# A minibinder against the antitoxin HicB

A tryptophan lies on a strand of the antitoxin HicB from Pasteurellaceae, offering its broad indole ring to a partner. The site runs from that ring across neighbouring strands and loops to a helix rich in acidic side chains. The starting design was a helical minibinder of 69 residues.

Target sequence: MRYYPAVIHDHEKGGYWATFADEEKLTGVTQGEDLTELDEMLEDLLICNVKDYFDEDKYFPDPTEPKVGERLVAMSSQLEAKVLLNNERVKQGLTKKALGELAGLSAVEIGRILNPRYGSKIDAIEKVLIALGKPLKLSLG

Starting binder: GEEKIREFLREELGMPEKDIDILMKNFVKPNPEEMKEAAENPEIYESNRRIQHVFKSIEDLKEFVKLLQ

A model of the two together, with the target as the first chain:
Amino acid sequence: MRYYPAVIHDHEKGGYWATFADEEKLTGVTQGEDLTELDEMLEDLLICNVKDYFDEDKYFPDPTEPKVGERLVAMSSQLEAKVLLNNERVKQGLTKKALGELAGLSAVEIGRILNPRYGSKIDAIEKVLIALGKPLKLSLG
Amino acid sequence: GEEKIREFLREELGMPEKDIDILMKNFVKPNPEEMKEAAENPEIYESNRRIQHVFKSIEDLKEFVKLLQ
């Protein structure tokens, strides 16, 4: 699980607006009426960014170092595994189609694994990582 | 123009100046046609999470798009 720093801004009428601290690489703004909603919206905005990077065949950035006062936005372990997978695909210069062929997956199957909003089983993600020569190593914090 | 766009974001949406600056740099400028399309087509608005993060209603988006012309 990774954490991406965000900057929260209040406004006079209540509620919150926020952006990611890494403004250059993680784009967009979001809002919430309270901090619970804001966290949910920030997590969704993070997924929007992951989708754009995957669609553009780009390496998704590592988190910046958190600064005092920045709120940490969680990237789920499943999403992080997809990010590691896509980053390795991009590093090896493979298209989504070519990766699917390498892993013995249909276009629909690889498209789902590389869709950050689709729930994929860990075994399915690992099958593709094995085809990339990069099996998962898991540990607890 | 840009001044009217900023006024809408500030006054109607309550967006702080810093977030307006970030939005104008990274979102509004690159994709004006995507926003116009979503304003005209509710199905496109409902499927576009990035637009929904800024405009919680299609009505707000429609008002905003008028300022892009």

All structures and changes in binding described here were computed predictions, with nothing measured at the bench. Each round made replacements in the best binder so far, the parent, and was compared with it.

## The second helix and the loop before it

Round one combined I22M, N26L and R50K. The binder's Ile22 had rested against the target's Thr19 and Glu23, and Asn26 had hydrogen-bonded to that glutamate's backbone. From the fifth helix, Arg50 had hydrogen-bonded to the target's Thr27 and Asn49, leaned on Cys48 and paired with Asp52.

The variant ranked far worse and could not be placed reliably. Lysine keeps the charge but lacks arginine's fan of hydrogen-bond donors, a possible cause among the three changes.

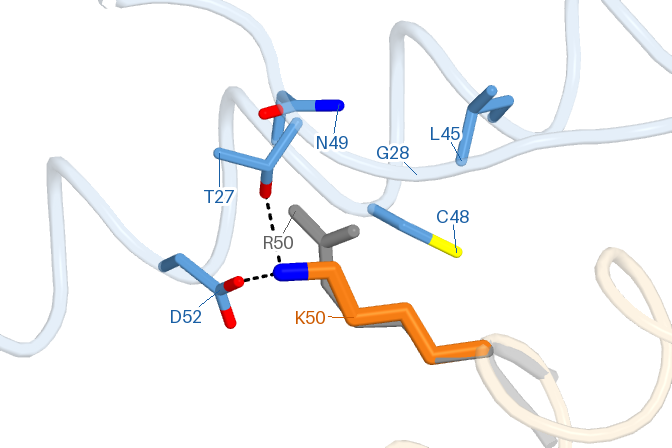
R50K beside the target's Thr27, Cys48, Asn49 and Asp52, with the old side chain gray, the new one orange and target residues blue. Throughout, dashed lines are the polar contacts of just the one model drawn; only those that persist from model to model count as bonds in the text.

Round two made L13F, G14A and M15Q, where the first helix gives way to a loop. Leu13 and Met15 had lain against the target's Trp17, Met15 also reached Val29, and Gly14's backbone hydrogen-bonded to the tryptophan.

It ranked far worse, with no dependable binding mode. Glutamine may have been too polar here, or the loop may have needed glycine's flexibility.

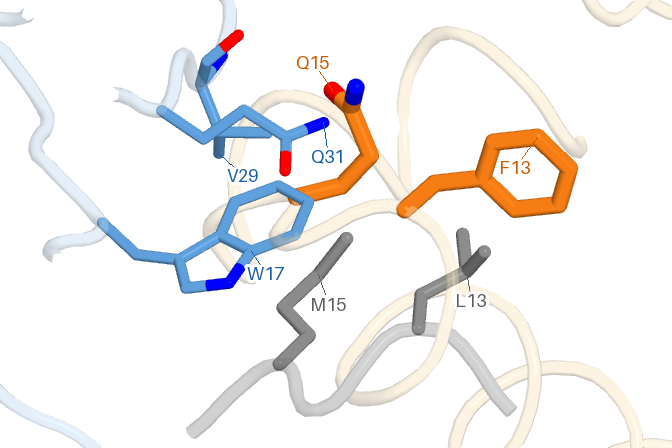
L13F and M15Q, laid onto the parent's pose, near the target's Trp17, Val29 and Gln31.

## Charged contacts and the fifth helix

In round three, K25R changed a lysine paired with the target's Glu24, and R50S changed the arginine spanning Thr27 to Asp52.

The pair ranked far worse. Arg25 found the target's Glu23 instead, Ser50 only grazed Cys48, and the binder's Leu13 left Trp17. Serine's inability to reach the arginine's polar partners was the likeliest cause.

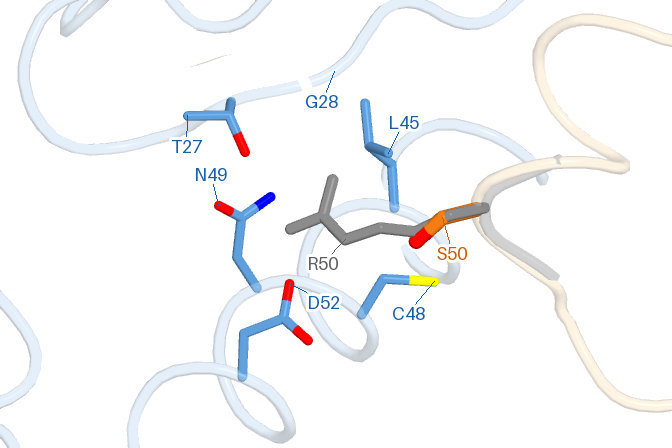
R50S among the target's Thr27, Cys48, Asn49 and Asp52.

Round four tried M15V and R49V. Met15 had covered the target's Trp17 and Val29, while Arg49 formed a salt bridge with Asp44, close to the like charge of the target's Arg117.

This ranked far worse, and its placement was uncertain. Any relief from repulsion presumably failed to offset a missing salt bridge and a shorter loop side chain.

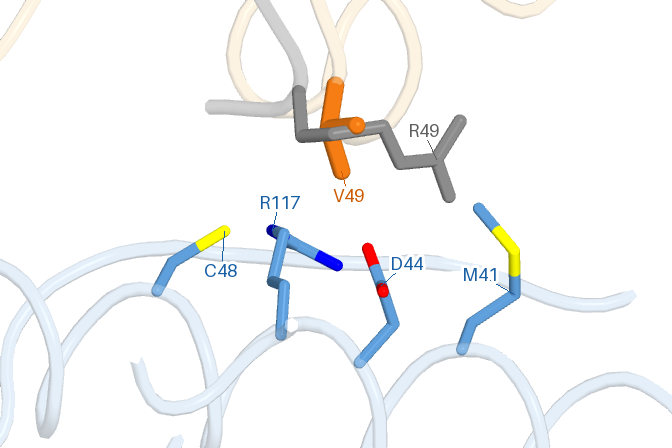
R49V near the target's Met41, Asp44, Cys48 and Arg117.

Round five brought L23R, H53L and V54N. Leu23 had touched the target's Val29. His53 had nestled against Met41 and Leu45 while hydrogen-bonding to Thr30 and Asp44, and the backbones of both His53 and Val54 bonded to the target's Gln31.

The result ranked far worse, without a trustworthy complex. Leucine cannot supply the imidazole's hydrogen bonds, though a charge beside the target's Val29 may also have hurt.

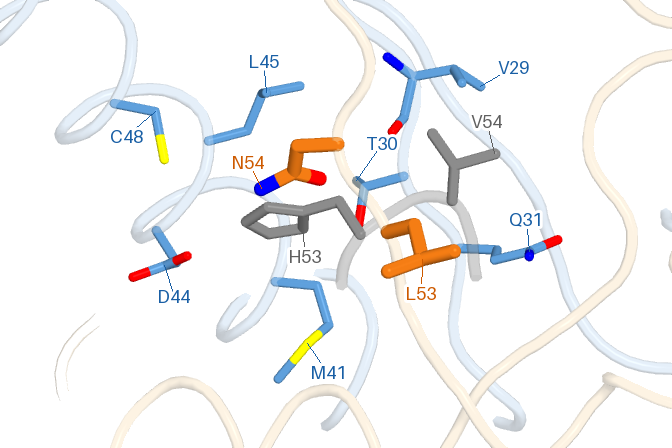
H53L and V54N by the target's Thr30, Gln31, Met41, Asp44 and Leu45.

## Around the tryptophan and the target's histidine

Round six put beta-branched residues, L13V and M15I, in place of two side chains lying against the target's Trp17.

It ranked far worse. Val13 merely brushed the target's His11 and Lys13, and Ile15 hardly reached Trp17. The binder's Gly14 and Pro16 lost their contacts, while Asp19, Ile22 and Leu23 met the ring instead. Branching near the backbone may have dislodged the loop.

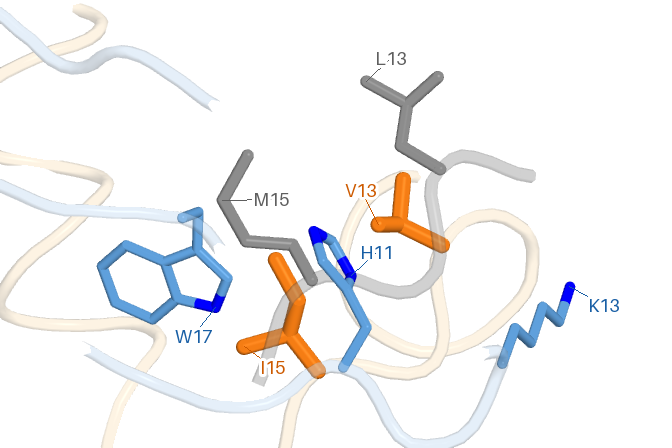
M15I and L13V near the target's His11, Lys13 and Trp17, with the old binder laid onto the new pose.

Round seven paired K18E, at a lysine resting on the target's His9, with H53N, at the histidine bridging Thr30 and Asp44.

This design ranked far worse and had no convincing docked arrangement. Asparagine can hydrogen-bond but fills less space than histidine, and the added glutamate may have suited this acidic target poorly.

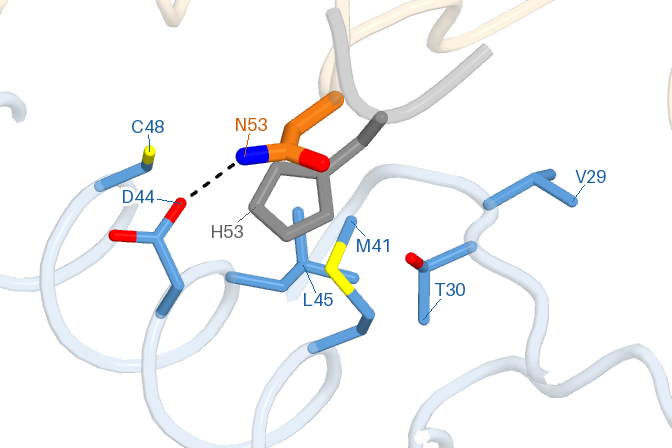
H53N amid the target's Thr30, Met41, Asp44 and Leu45.

Round eight introduced D19E, K25L and K56D. Asp19 had hydrogen-bonded to the target's His9, and Lys25 had paired with Glu24. Lys56, in the loop after the fifth helix, had lain along the target's Gln31 and paired with Glu37.

The binder ranked far worse and sat differently. Leu25 touched the target's Val29, but Glu19 and Asp56 held no lasting contact. Reversing the charge opposite Glu37 plausibly contributed.

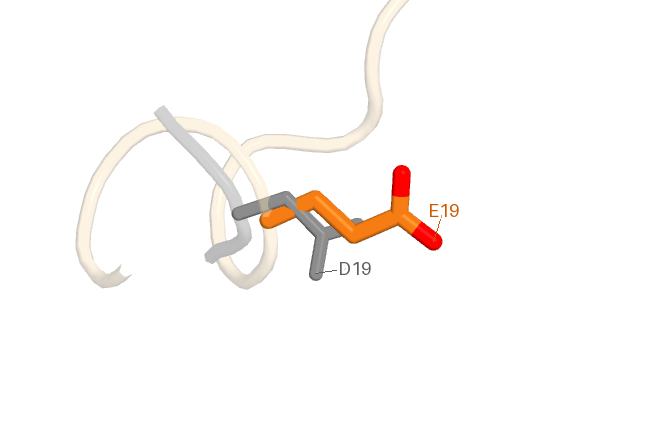
D19E, with the old binder laid onto the new pose and no target residue close enough to draw.

## The acidic helix and its neighbours

Round nine installed rings through D19H, R49F and R50Y. Asp19 had engaged the target's His9, and the arginines had paired with Asp44 and Asp52.

It ranked far worse, leaving the binder's position unresolved. Neither phenylalanine nor tyrosine can form a salt bridge, which may explain the result.

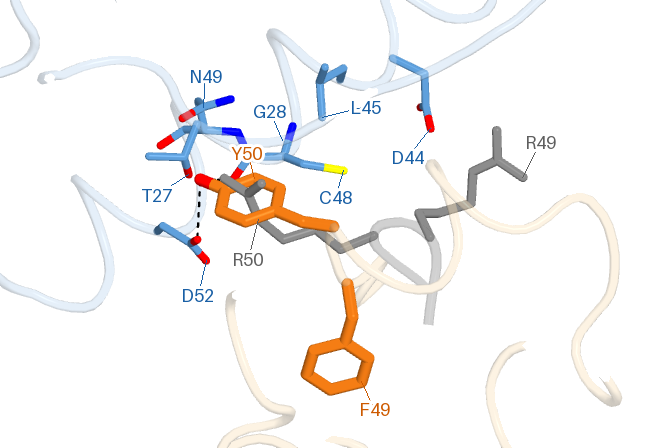
R50Y and R49F near the target's Thr27, Asp44, Cys48 and Asp52.

Round ten made I22P, L23V and K56P. Ile22 had contacted the target's Thr19 and Glu23, Leu23 its Val29, and Lys56 its Gln31 and Glu37.

These replacements ranked far worse. Val23 and Pro56 still touched Val29 and Gln31, and the binder's Leu13 gained a backbone bond to His11, but the salt bridge vanished and Pro22 had no stable partner. Proline probably also strained the second helix.

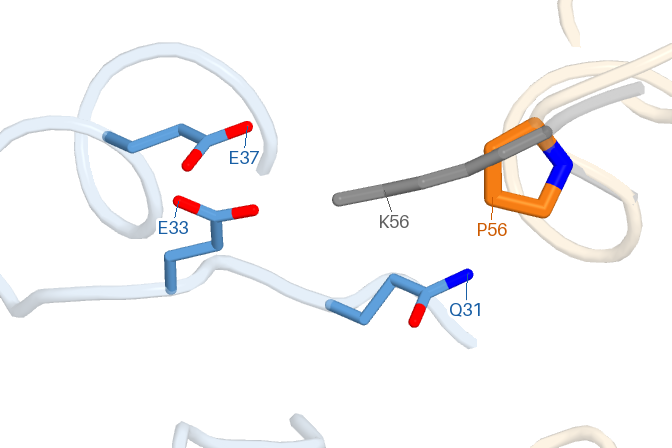
K56P beside the target's Gln31, Glu33 and Glu37.

In round eleven, R50L, H53Y and K56Y replaced the side chains that had held the target's Asp52, Asp44 and Glu37, respectively.

The variant ranked far worse, and no credible complex emerged. Those carboxylates lost their usual partners, and tyrosine may have been too bulky for the histidine's niche.

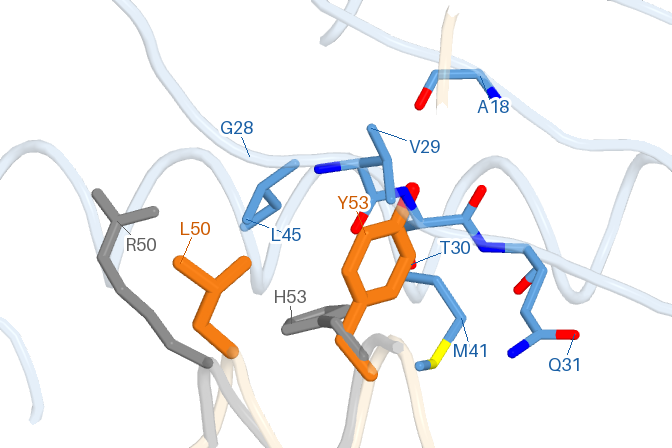
H53Y and R50L, laid onto the parent's pose, near the target's Gly28, Thr30, Met41 and Leu45.

Round twelve applied K25V and R49L to residues salt-bridged with the target's Glu24 and Asp44.

Once more the design ranked far worse, with its docking in doubt. Losing positive charge against an acidic surface was a reasonable explanation, though neither replacement was tested alone.

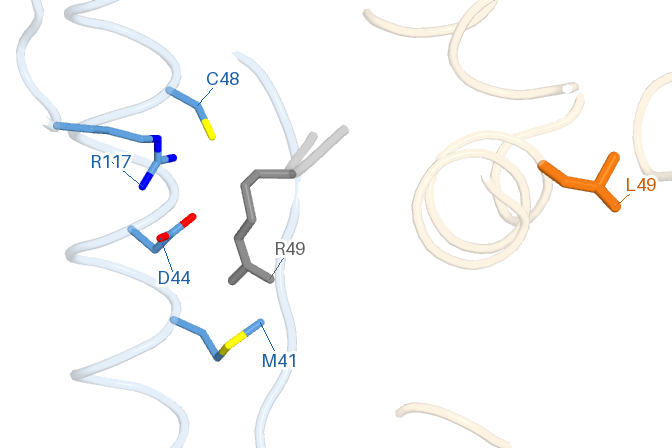
R49L, laid onto the parent's pose, by the target's Met41, Asp44 and Arg117.

## The strand surface and its flanks

Round thirteen combined L13I and L23K, at leucines touching the target's Trp17 and Val29.

It ranked far worse. Ile13 only skimmed the target's His11. The binder's Lys23 and Asp19 met Trp17 and Asn26 reached Gly28, while Gly14 and Pro16 lost their hold. The resemblance to round six suggested that branching at position 13 disturbed the loop.

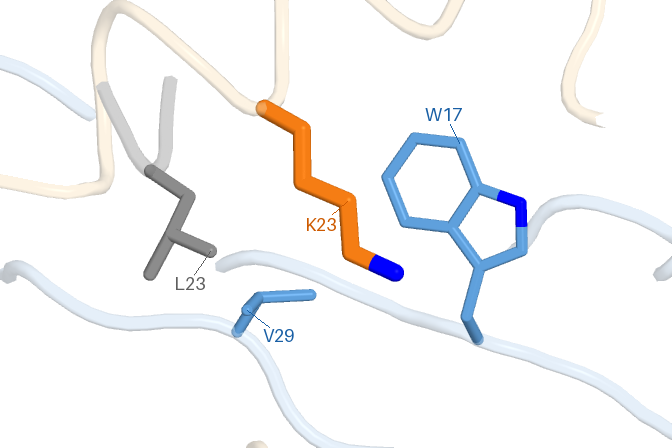
L23K near the target's Trp17 and Val29.

Round fourteen tried G14L, K18R and H53Q. Gly14 had bonded to the target's Trp17, Lys18 had touched His9, and His53 had linked Thr30 with Asp44.

The combination ranked far worse and gave no reliable placement. Glutamine may mimic histidine's polarity without its flat shape, and leucine may have constrained the loop.

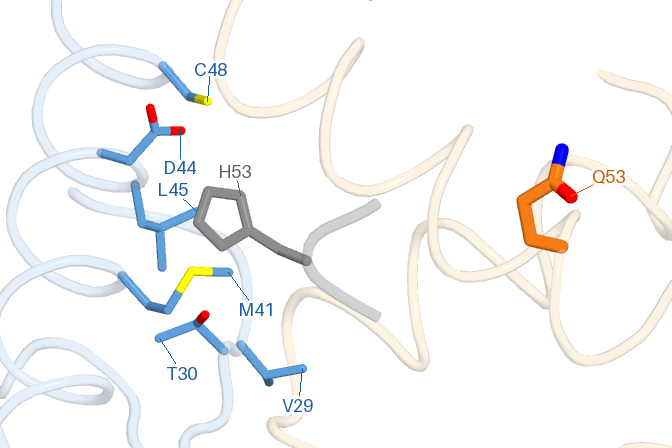
H53Q, laid onto the parent's pose, among the target's Thr30, Met41, Asp44 and Leu45.

Round fifteen made I22R, opposite the target's Thr19 and Glu23, and R49T, at the arginine between Asp44 and Arg117.

This ranked far worse, despite attractive new contacts. Arg22 hydrogen-bonded to Thr19 and paired with Glu23, and Thr49 touched Asp44 and hydrogen-bonded to Arg117. However, the salt bridge to Asp44 was gone, and the binder's Lys18 and Asp19 let go of His9. Those losses apparently outweighed the gains.

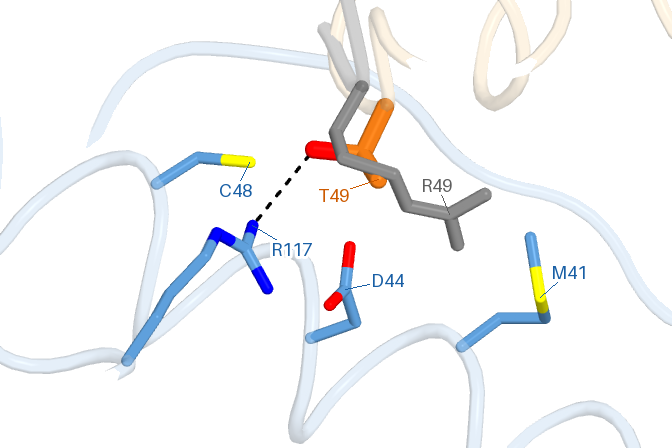
R49T beside the target's Met41, Asp44, Cys48 and Arg117.

Round sixteen paired D19V with K56R. Asp19 had hydrogen-bonded to the target's His9, and Lys56 had contacted Gln31 and Glu37.

The variant ranked better and became the parent, carrying both replacements forward. Val19 nestled against the target's His9, Trp17 and Val29, while Arg56 kept the lysine's partners and added a salt bridge to Glu33. The binder's Leu13 traded Trp17 for a backbone bond to His11, and Lys29 touched Asp52. A compact nonpolar side chain seemed to suit the ring's surroundings, and guanidinium the neighbouring glutamates, but their shares could not be separated.

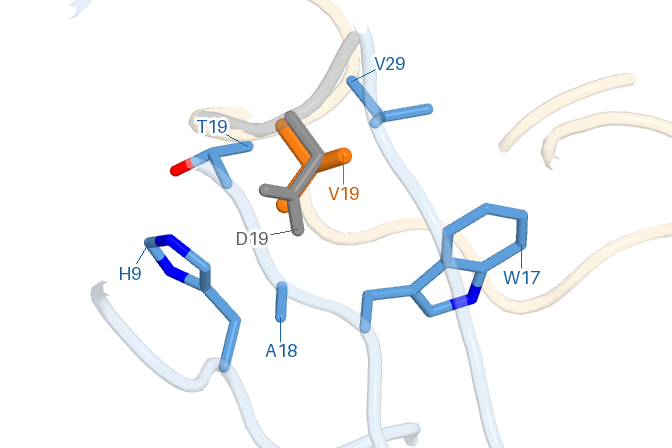
D19V against the target's His9, Trp17, Thr19 and Val29.

Round seventeen introduced N26E, F27M and E34A. In the new parent, Asn26 only lightly touched the target's Glu23 and Thr27, while the binder's Phe27 and Glu34 made no consistent contact.

It ranked better, and all three were kept. Glu26 lay against the target's Thr27 and hydrogen-bonded to the backbone of Gly28, whereas Met27 and Ala34 stayed off the interface. The binder's Ile22 gained Val29 as Leu23 lost it, and Lys25 and Lys29 released Glu24 and Asp52. Glutamate's longer reach may have helped, although indirect effects of the other replacements remained possible.

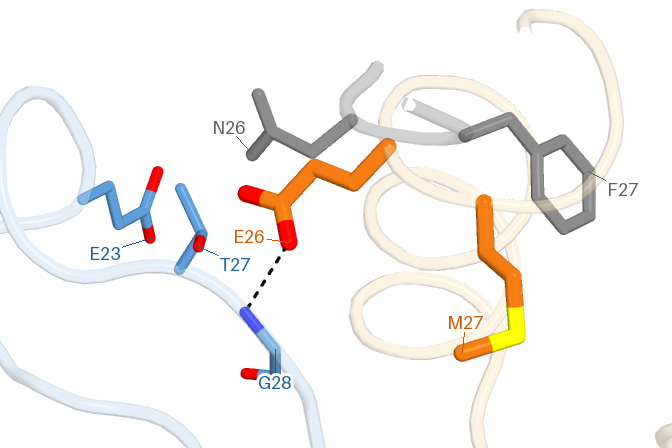
N26E and F27M near the target's Glu23, Thr27 and Gly28.

## The interface as a whole

The best design came from round seventeen and carried D19V, N26E, F27M, E34A and K56R. It ranked far better than the start, with a confidently predicted interface.

Final binder: GEEKIREFLREELGMPEKVIDILMKEMVKPNPEAMKEAAENPEIYESNRRIQHVFRSIEDLKEFVKLLQ

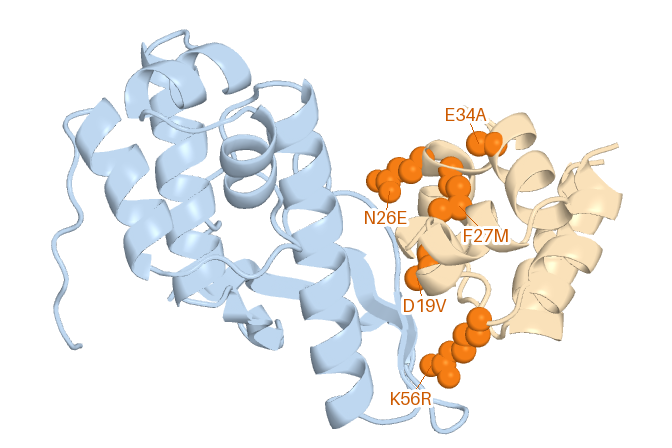
The final complex, with the target pale blue, the binder pale orange and side chains that differ from the start as orange spheres.

Because replacements always came in groups, the lessons for single positions are inferences. At the acidic end, the predictions favor the binder's Arg49 facing Asp44, Arg50 reaching Thr27, Asn49 and Asp52, and His53 hydrogen-bonding to Thr30 and Asp44 beside Met41 and Leu45. Every variant that altered one of these three ranked far worse. They also favor backbone bonds from binder positions 53 and 54 to Gln31, and arginine at 56 to span the target's Glu33 and Glu37.

Around the target's Trp17, the predictions favor an intact Leu13–Gly14–Met15–Pro16 stretch, a small hydrophobic residue at binder position 19 and nonpolar packing from 22. At 26, they favor a hydrogen-bond acceptor long enough to reach the backbone of the target's Gly28. They argue against beta-branching at 13 or 15, replacing Gly14, proline within the second helix, and giving up the salt bridges to the target's Asp44, Asp52 and Glu37.